The target is a carrier domain-containing protein from Bacteria candidate phyla.

Target sequence: MNKIDPEIFNRLRQLITDLTGNDIEEVIPDADLEEDLGLDLDVDIARLVDQINKEFEIELSEKAVYKELTEEAHATIAELAKLVYDEYELG

Starting nanobody, numbered sequentially along the chain: QVQLVESGGGLVQAGASLRLSCAASGSTDIIYILDAGWYRQAPGKQRELVAAIDVISGTTNYADSVKGRFTISRDRAKNMVYLQMNSLKPEDTAVYYCNFLLLGRTENEESWGQGTQVTVSS

The predicted pose of the binder on its target:
Amino acid sequence: MNKIDPEIFNRLRQLITDLTGNDIEEVIPDADLEEDLGLDLDVDIARLVDQINKEFEIELSEKAVYKELTEEAHATIAELAKLVYDEYELG
Amino acid sequence: QVQLVESGGGLVQAGASLRLSCAASGSTDIIYILDAGWYRQAPGKQRELVAAIDVISGTTNYADSVKGRFTISRDRAKNMVYLQMNSLKPEDTAVYYCNFLLLGRTENEESWGQGTQVTVSS
């Protein structure tokens, strides 16, 4: 089982909470970025990826993130956290 | 620390159903379950896995002896995990324990309940 790195997840949780205005209790690993948290990936992906790259000092690609999130049945925070973890560990 | 409390055990006749519940409480931090499982231990035997769920993927796993009869499920909003036990047999008699892997701030944390007795008479 792929386990979520809690340090990366909790930093990402705070970023998404600030970005969306949701209560932090709503920003949980299996929350869907669009259905549960109100992001529109077509509109918000550039802002989302820019904020993540600044927070973690990494360089995720908008297109790659969008593709990964839209290929899954659920575009969840857990999926986003995995992408961040993979890029963060490579740097 | 998070405390897990099992409930729903009891004495039933063979063929009956029971539903076990496991609730997490005792912390002011946000509680999120990453993995949950039910284990059981009969007298003189080792504790064995009965059912497990990976909460994010929804993947479940069951011991062969309970497949088709037991179902693990969860209620995300209530931080509850359940074990529906149908067609109970005397061989299912044991103390049942829930186990959670919880999302922590810096490390994930494992927690166990104290157990609930299930007794199935023939």

All structures and binding effects described here come from computation, and none has been measured.

What happens when the nanobody takes I56P, L101G and G104S? Predicted affinity falls. I56 in CDR2 rests against target I4, P29 and A78, while in CDR3, L101 meets target K3 and the backbone of G104 hydrogen-bonds to target N10. The variant has no reliable placement, perhaps because two sizeable hydrophobic side chains shrink at once.

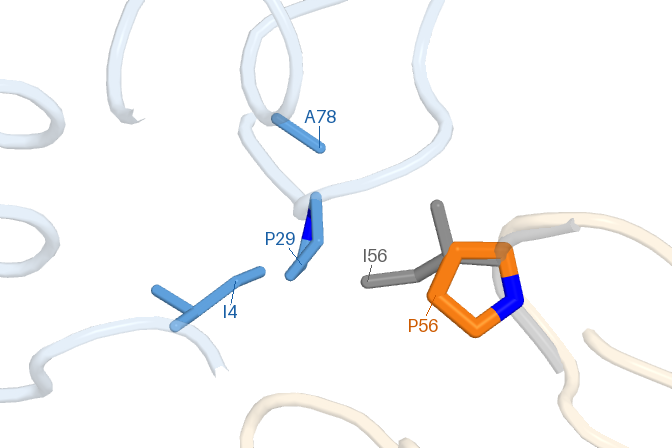
I56P on the earlier pose near target I4, P29 and A78, with the old side chain gray, the new one orange and the target's residues blue. Dashes in these pictures mark polar contacts in a single prediction; only those that persist from model to model count as bonds in the text.

How do Y32I and T106N fare? They score below the running best, still the starting design. Y32 in CDR1 lies against target I28, P29 and D30 and hydrogen-bonds to D30, whereas T106 in CDR3 only grazes target P6. Isoleucine offers neither ring nor hydroxyl, a plausible cost, though the new binding mode is uncertain.

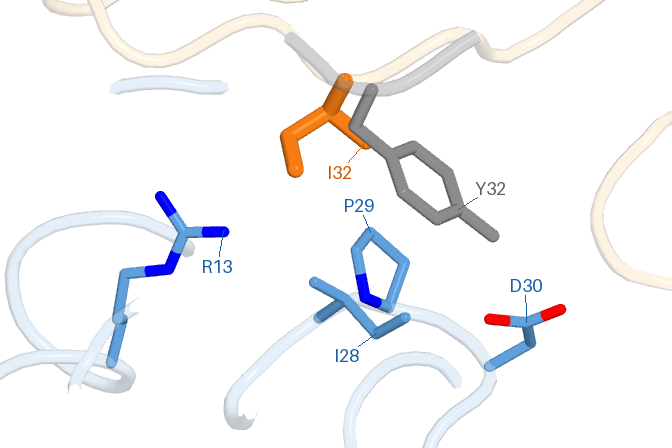
Y32I on the earlier pose, with target R13, I28, P29 and D30.

What about three CDR3 replacements, L101A, R105H and T106V? The set is predicted to be damaging, and no clear pose emerges. Alanine has less reach toward target K3 than L101. R105 bonds to target N10 through its backbone, which histidine could also do, so that contact offers no obvious explanation.

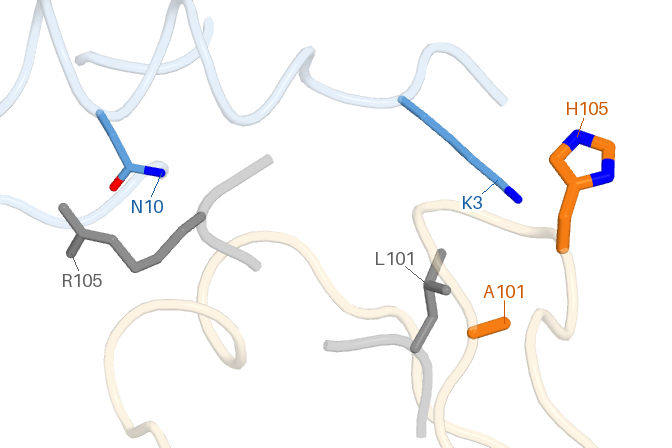
R105H and L101A on the earlier pose, beside target K3 and N10.

Do L34V, G104A and E107K help? They are expected to hurt. L34 in CDR1 brushes target I4, and E107 in CDR3 brushes target P6. Alanine might restrict the backbone that G104 presents to target N10, but without a dependable model of the complex, the cause stays open.

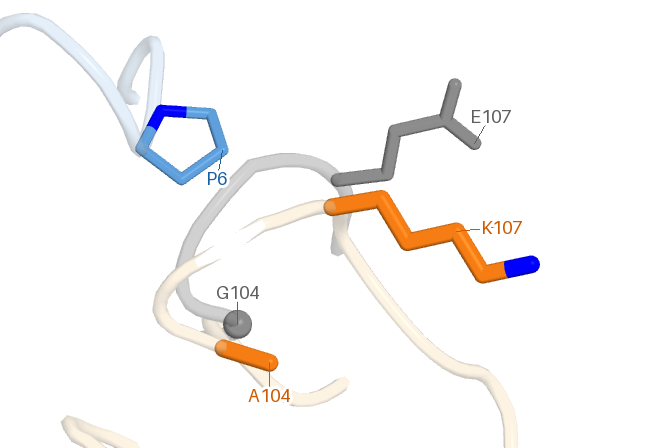
G104A and E107K on the earlier pose, near target P6.

Where do I56A and E107I leave the design? It scores below the running best and cannot be placed with confidence. Alanine leaves only a methyl group where I56 meets target I4, P29 and A78. Lost packing may matter, though the acidic side chain near target P6 disappears too.

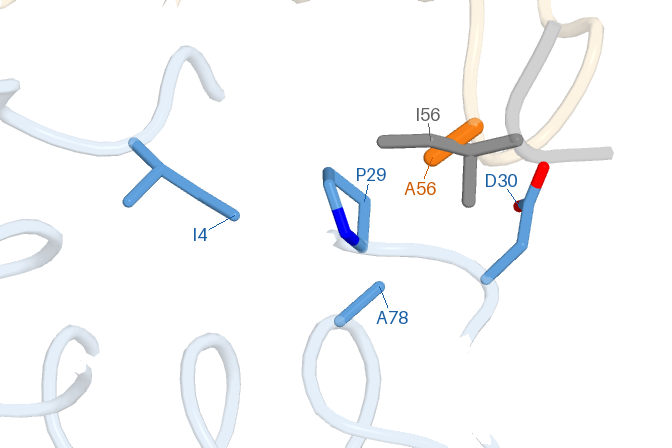
I56A with target I4, P29, D30 and A78.

What comes of I30V, I56V and E107N? Predicted affinity drops, and the pose is unresolved. I30 in CDR1 leans on target E25, and both it and I56 lose a carbon, while position 107 loses its charge. These modest changes point to no single cause.

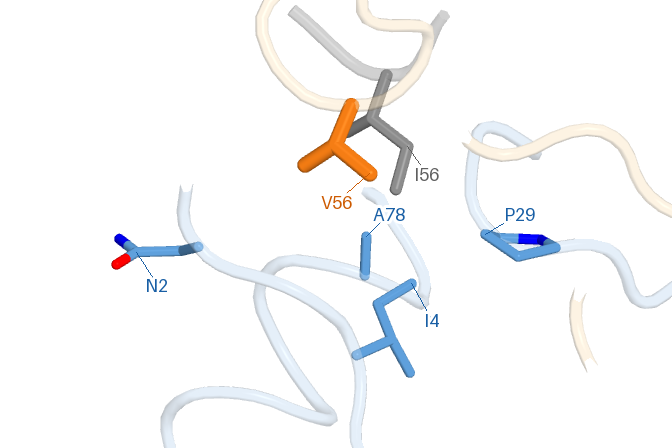
I56V on the earlier pose, with target N2, I4, P29 and A78.

And if I56V is paired with I30K? This too is predicted to be damaging. Lysine could in principle pair with target E25, which I30 touches, but no trustworthy pose supports that. This trial and the previous one both alter position 30, so neither tests valine at 56 alone.

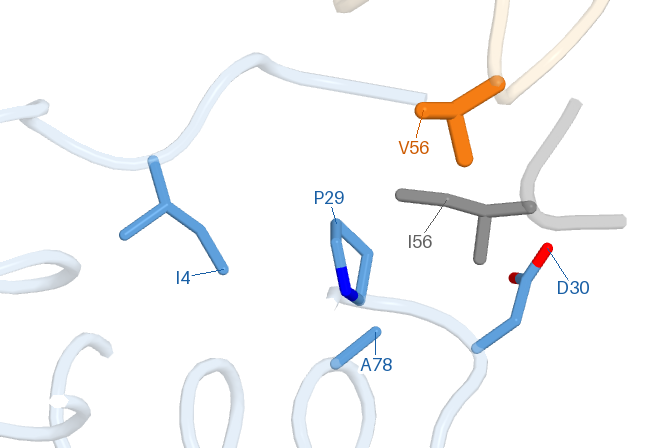
I56V beside target I4, P29, D30 and A78.

How does the nanobody respond to V55G, I56V and R105S? The combination is predicted to be advantageous and becomes the running best. Position 55 in CDR2 has no lasting target contact before or after. V56 only skims target I4, P29, D30 and A78, and S105 keeps the backbone bond to target N10. Framework R76 loses its packing against target D30. The contacts do not explain the gain, although glycine might let CDR2 settle more comfortably.

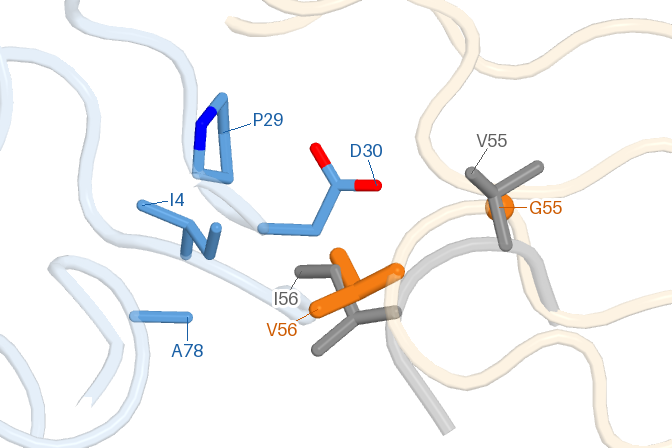
I56V and V55G with target I4, P29, D30 and A78.

What do L34F and L101D do to this design? Predicted affinity falls sharply, leaving no credible pose. L34 now sits against target I4, where a rigid ring may not fit. L101 lightly touches target K3, and any attraction between aspartate and that lysine fails to rescue the pair.

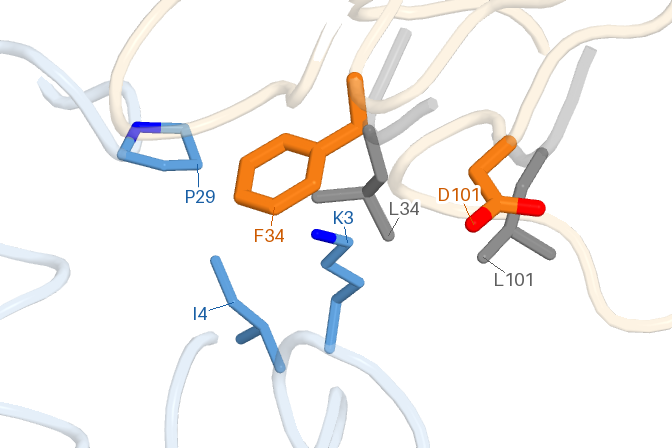
L34F and L101D on the earlier pose, with target K3, I4 and P29.

How about D35Q, S105L and N108I? They score below the running best, with the binding mode in doubt. D35 in CDR1 grazes target K3, and the backbone of S105 bonds to target N10. N108 in CDR3 touches target P6 and hydrogen-bonds to the backbone of target I4. Isoleucine's side chain cannot make such a bond, which may contribute.

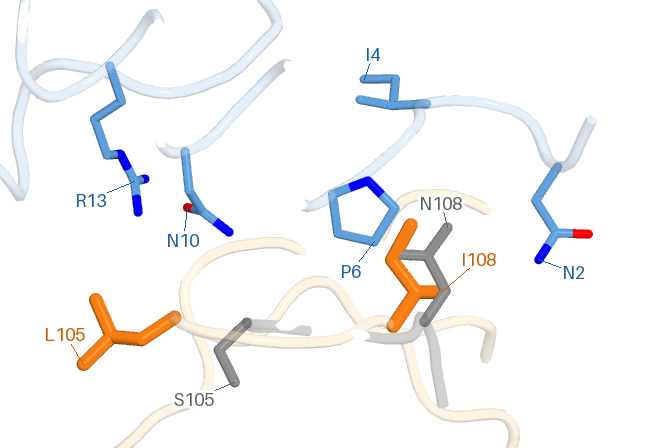
N108I and S105L on the earlier pose, with target N2, I4, P6, N10 and R13.

What follows from L34Y, L103I and T106D? They are expected to hurt badly, and the nanobody finds no convincing position. L34 contacts target I4, and L103 in CDR3 nestles against target P6, F9 and P29. Reshaping both leucines could spoil this hydrophobic fit, while aspartate adds a charge near target P6.

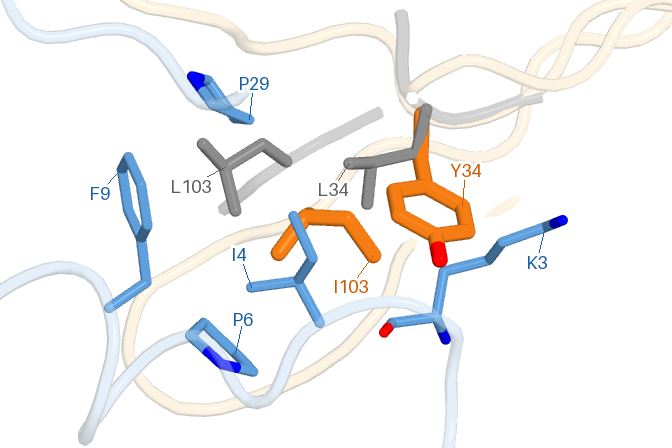
L103I and L34Y on the earlier pose, with target K3, I4, P6, F9 and P29.

What does Y32F do by itself? Predicted affinity rises, and the replacement is carried forward. Without the hydroxyl, the hydrogen bond to target D30 is gone and the pose shifts. The ring keeps target P29 and D30, trades target I28 for A78, and V56 gains target E79. Meanwhile I30 leaves target E25, L103 leaves target P29, and G104 loses its bond to target N10. The plain ring apparently allows a seating that outweighs these losses.

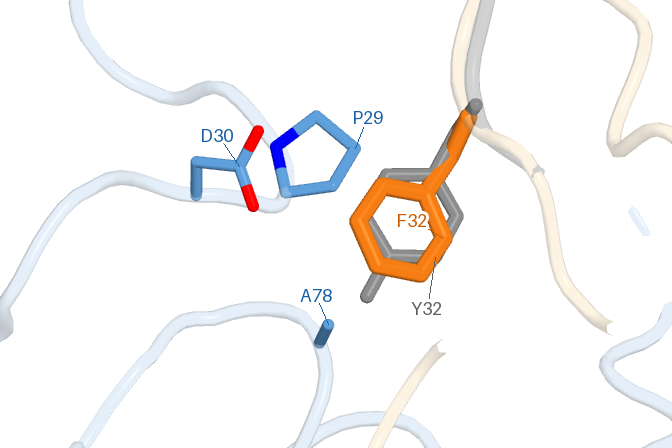
Y32F, with the old binder laid onto the new pose, beside target P29, D30 and A78.

How does CDR2 take D54Q, G55K and V56A? The variant scores far below the running best and lacks a reliable pose. In the shifted interface, D54 hydrogen-bonds to target N2, G55 brushes the same residue, and V56 rests on target N2 and E79. Lengthening two side chains and trimming the third may disrupt this whole patch.

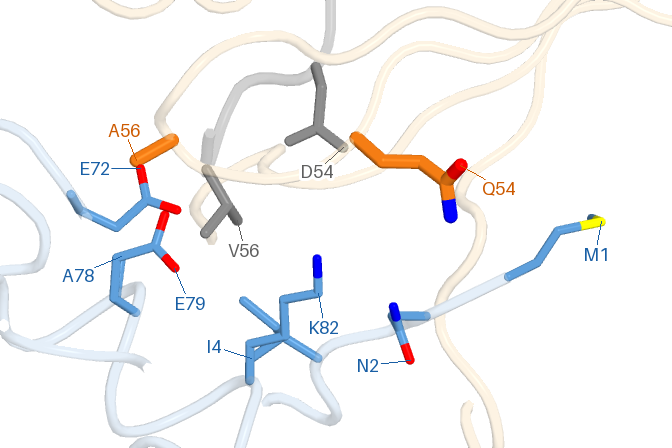
V56A and D54Q with target M1, N2, I4, E72, A78, E79 and K82.

What is the effect of S57K and G104L? They are expected to help, and both join the running best. S57 in CDR2 has no consistent partner, whereas lysine just reaches target E72 and E79, suggesting a loose charge attraction. L104 grazes target P6, as glycine did. V56 picks up target K82, while S105 loses its bond to target N10 and N108 its packing on target P6. Neither replacement can be credited alone.

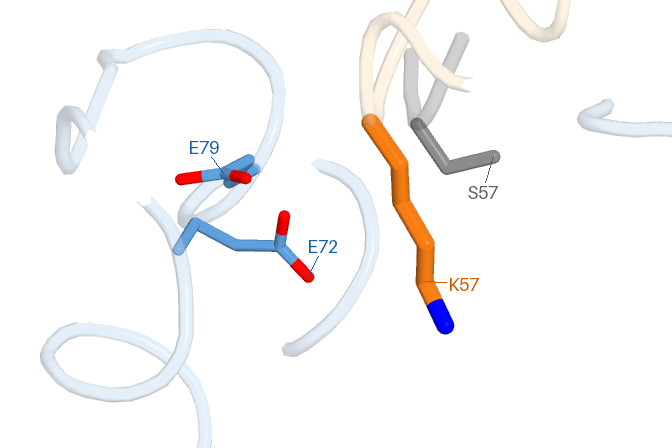
S57K with target E72 and E79.

Where do L34F, L103Y and T106E lead? Predicted affinity drops steeply, with no secure placement. L34 now packs against target N2 and I4 and bonds to N2 through its backbone, while L103 contacts target P6 and F9. Aromatic rings may crowd both sites, though the new charge near target P6 could also matter.

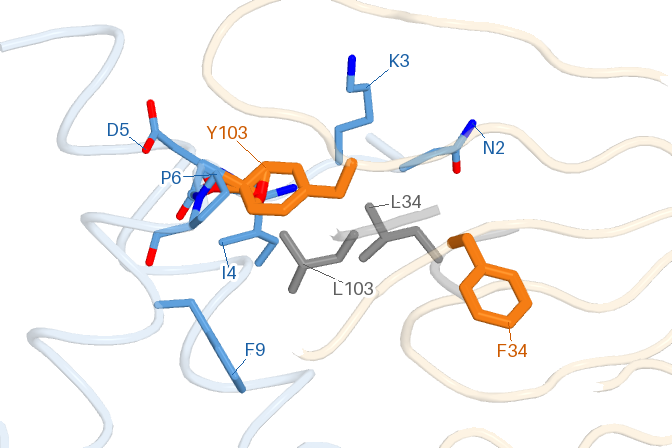
L103Y and L34F with target N2, K3, I4, D5, P6 and F9.

What about V56P, L104V and T106S? They are predicted to be highly damaging, and the pose becomes uncertain. Both CDR3 residues merely skim target P6, but V56 lies against target N2, E79 and K82. Proline constrains the backbone and features in both variants that score poorly with it at 56, making it a reasonable suspect.

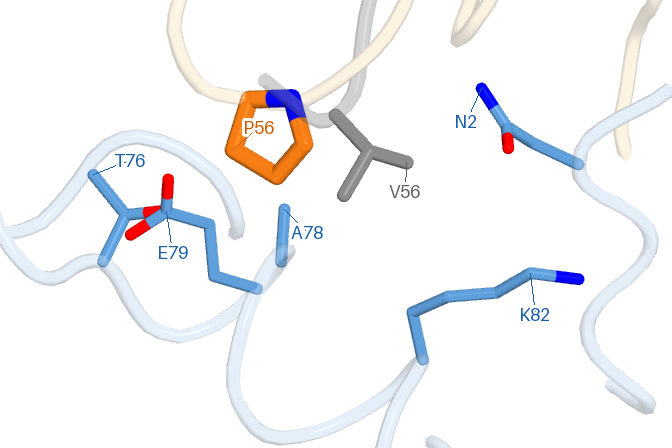
V56P on the earlier pose, with target N2, T76, A78, E79 and K82.

How do L34Y, D54E and K57N compare? They score far below the running best and yield no dependable pose. Tyrosine adds bulk by target N2 and I4, glutamate lengthens the side chain that bonds to target N2, and asparagine removes the positive charge near target E72 and E79. Any of these could contribute.

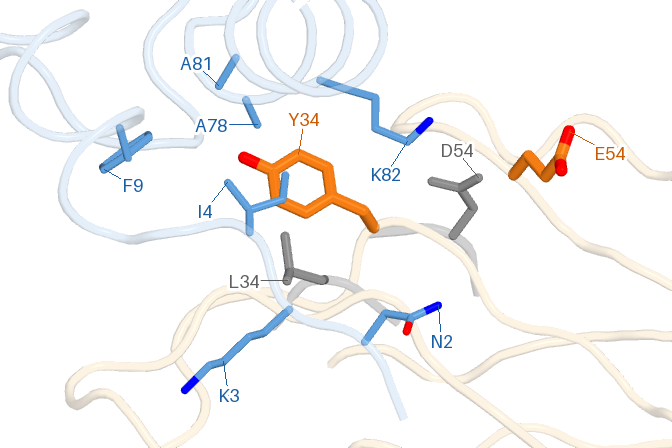
L34Y and D54E with target N2, K3, I4, F9, A78, A81 and K82.

What happens with I31P, D35Y and N108A? Predicted affinity falls a long way, and the nanobody adopts a different pose. I31 in CDR1 packs against target F9 and P29, but proline keeps no regular contact. D35 hydrogen-bonds to target N2, including its backbone, whereas tyrosine bonds to target D86. A108 touches target P6 and F9, giving up N108's contact with target K3 and its bond to the backbone of target I4. The new contacts seem a poor substitute for that grip on the target's N-terminus.

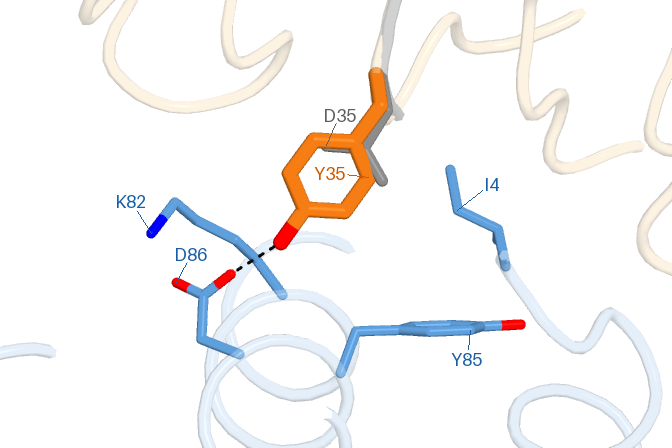
D35Y, with the old binder laid onto the new pose, beside target I4, K82, Y85 and D86.

What does L103I do alone? It is predicted to be severely damaging, leaving no convincing pose. Isoleucine matches leucine in size but branches closer to the backbone. The fit against target P6 and F9 therefore seems to depend on shape as well as hydrophobicity.

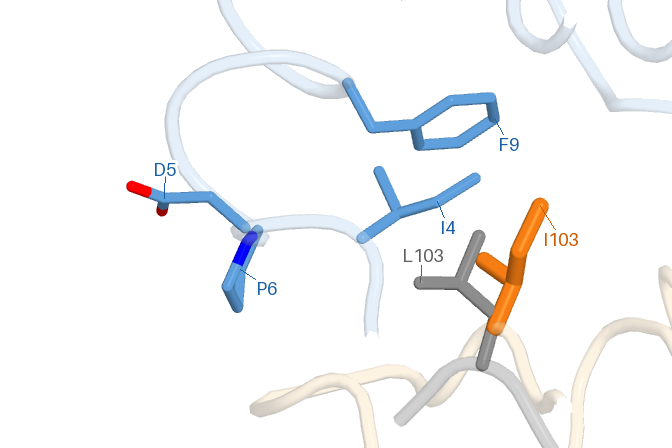
L103I with target I4, D5, P6 and F9.

The best design overall carries Y32F, V55G, I56V, S57K, G104L and R105S. Its predicted affinity is far above the start's, and its interface is modelled with moderate confidence.

Final sequence: QVQLVESGGGLVQAGASLRLSCAASGSTDIIFILDAGWYRQAPGKQRELVAAIDGVKGTTNYADSVKGRFTISRDRAKNMVYLQMNSLKPEDTAVYYCNFLLLLSTENEESWGQGTQVTVSS

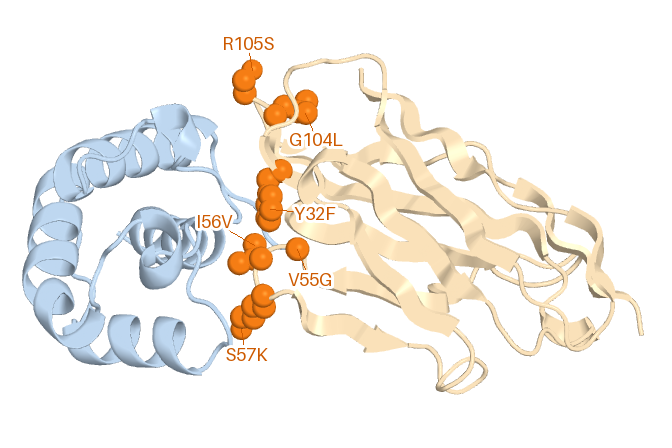
The whole final complex, with the target pale blue, the binder pale orange and the side chains that differ from the start as orange spheres.

For this target, the predictions favor a binder that holds the N-terminus with both hydrogen bonds and packing. Short polar side chains supply the bonds: D35 and D54 to target N2, and N108 to the backbone of target I4. L34 covers target N2 and I4, and L101 covers target M1, N2 and K3.

Nearby, the models favor well-shaped nonpolar side chains: I31 on target F9 and P29, F32 on target P29, D30 and A78, L103 on target P6 and F9, and V56 on target N2, E79 and K82. Framework R76 forms a salt bridge with target D30, and K57 may complement target E72 and E79.

The firmest predicted preferences, each from a lone replacement, are phenylalanine over tyrosine at 32 and leucine over isoleucine at 103. On the weaker evidence of combined replacements, the predictions argue against aromatic rings at 34, proline or alanine at 56, small or acidic residues at 101, and disturbing the polar residues that hold the target's N-terminus.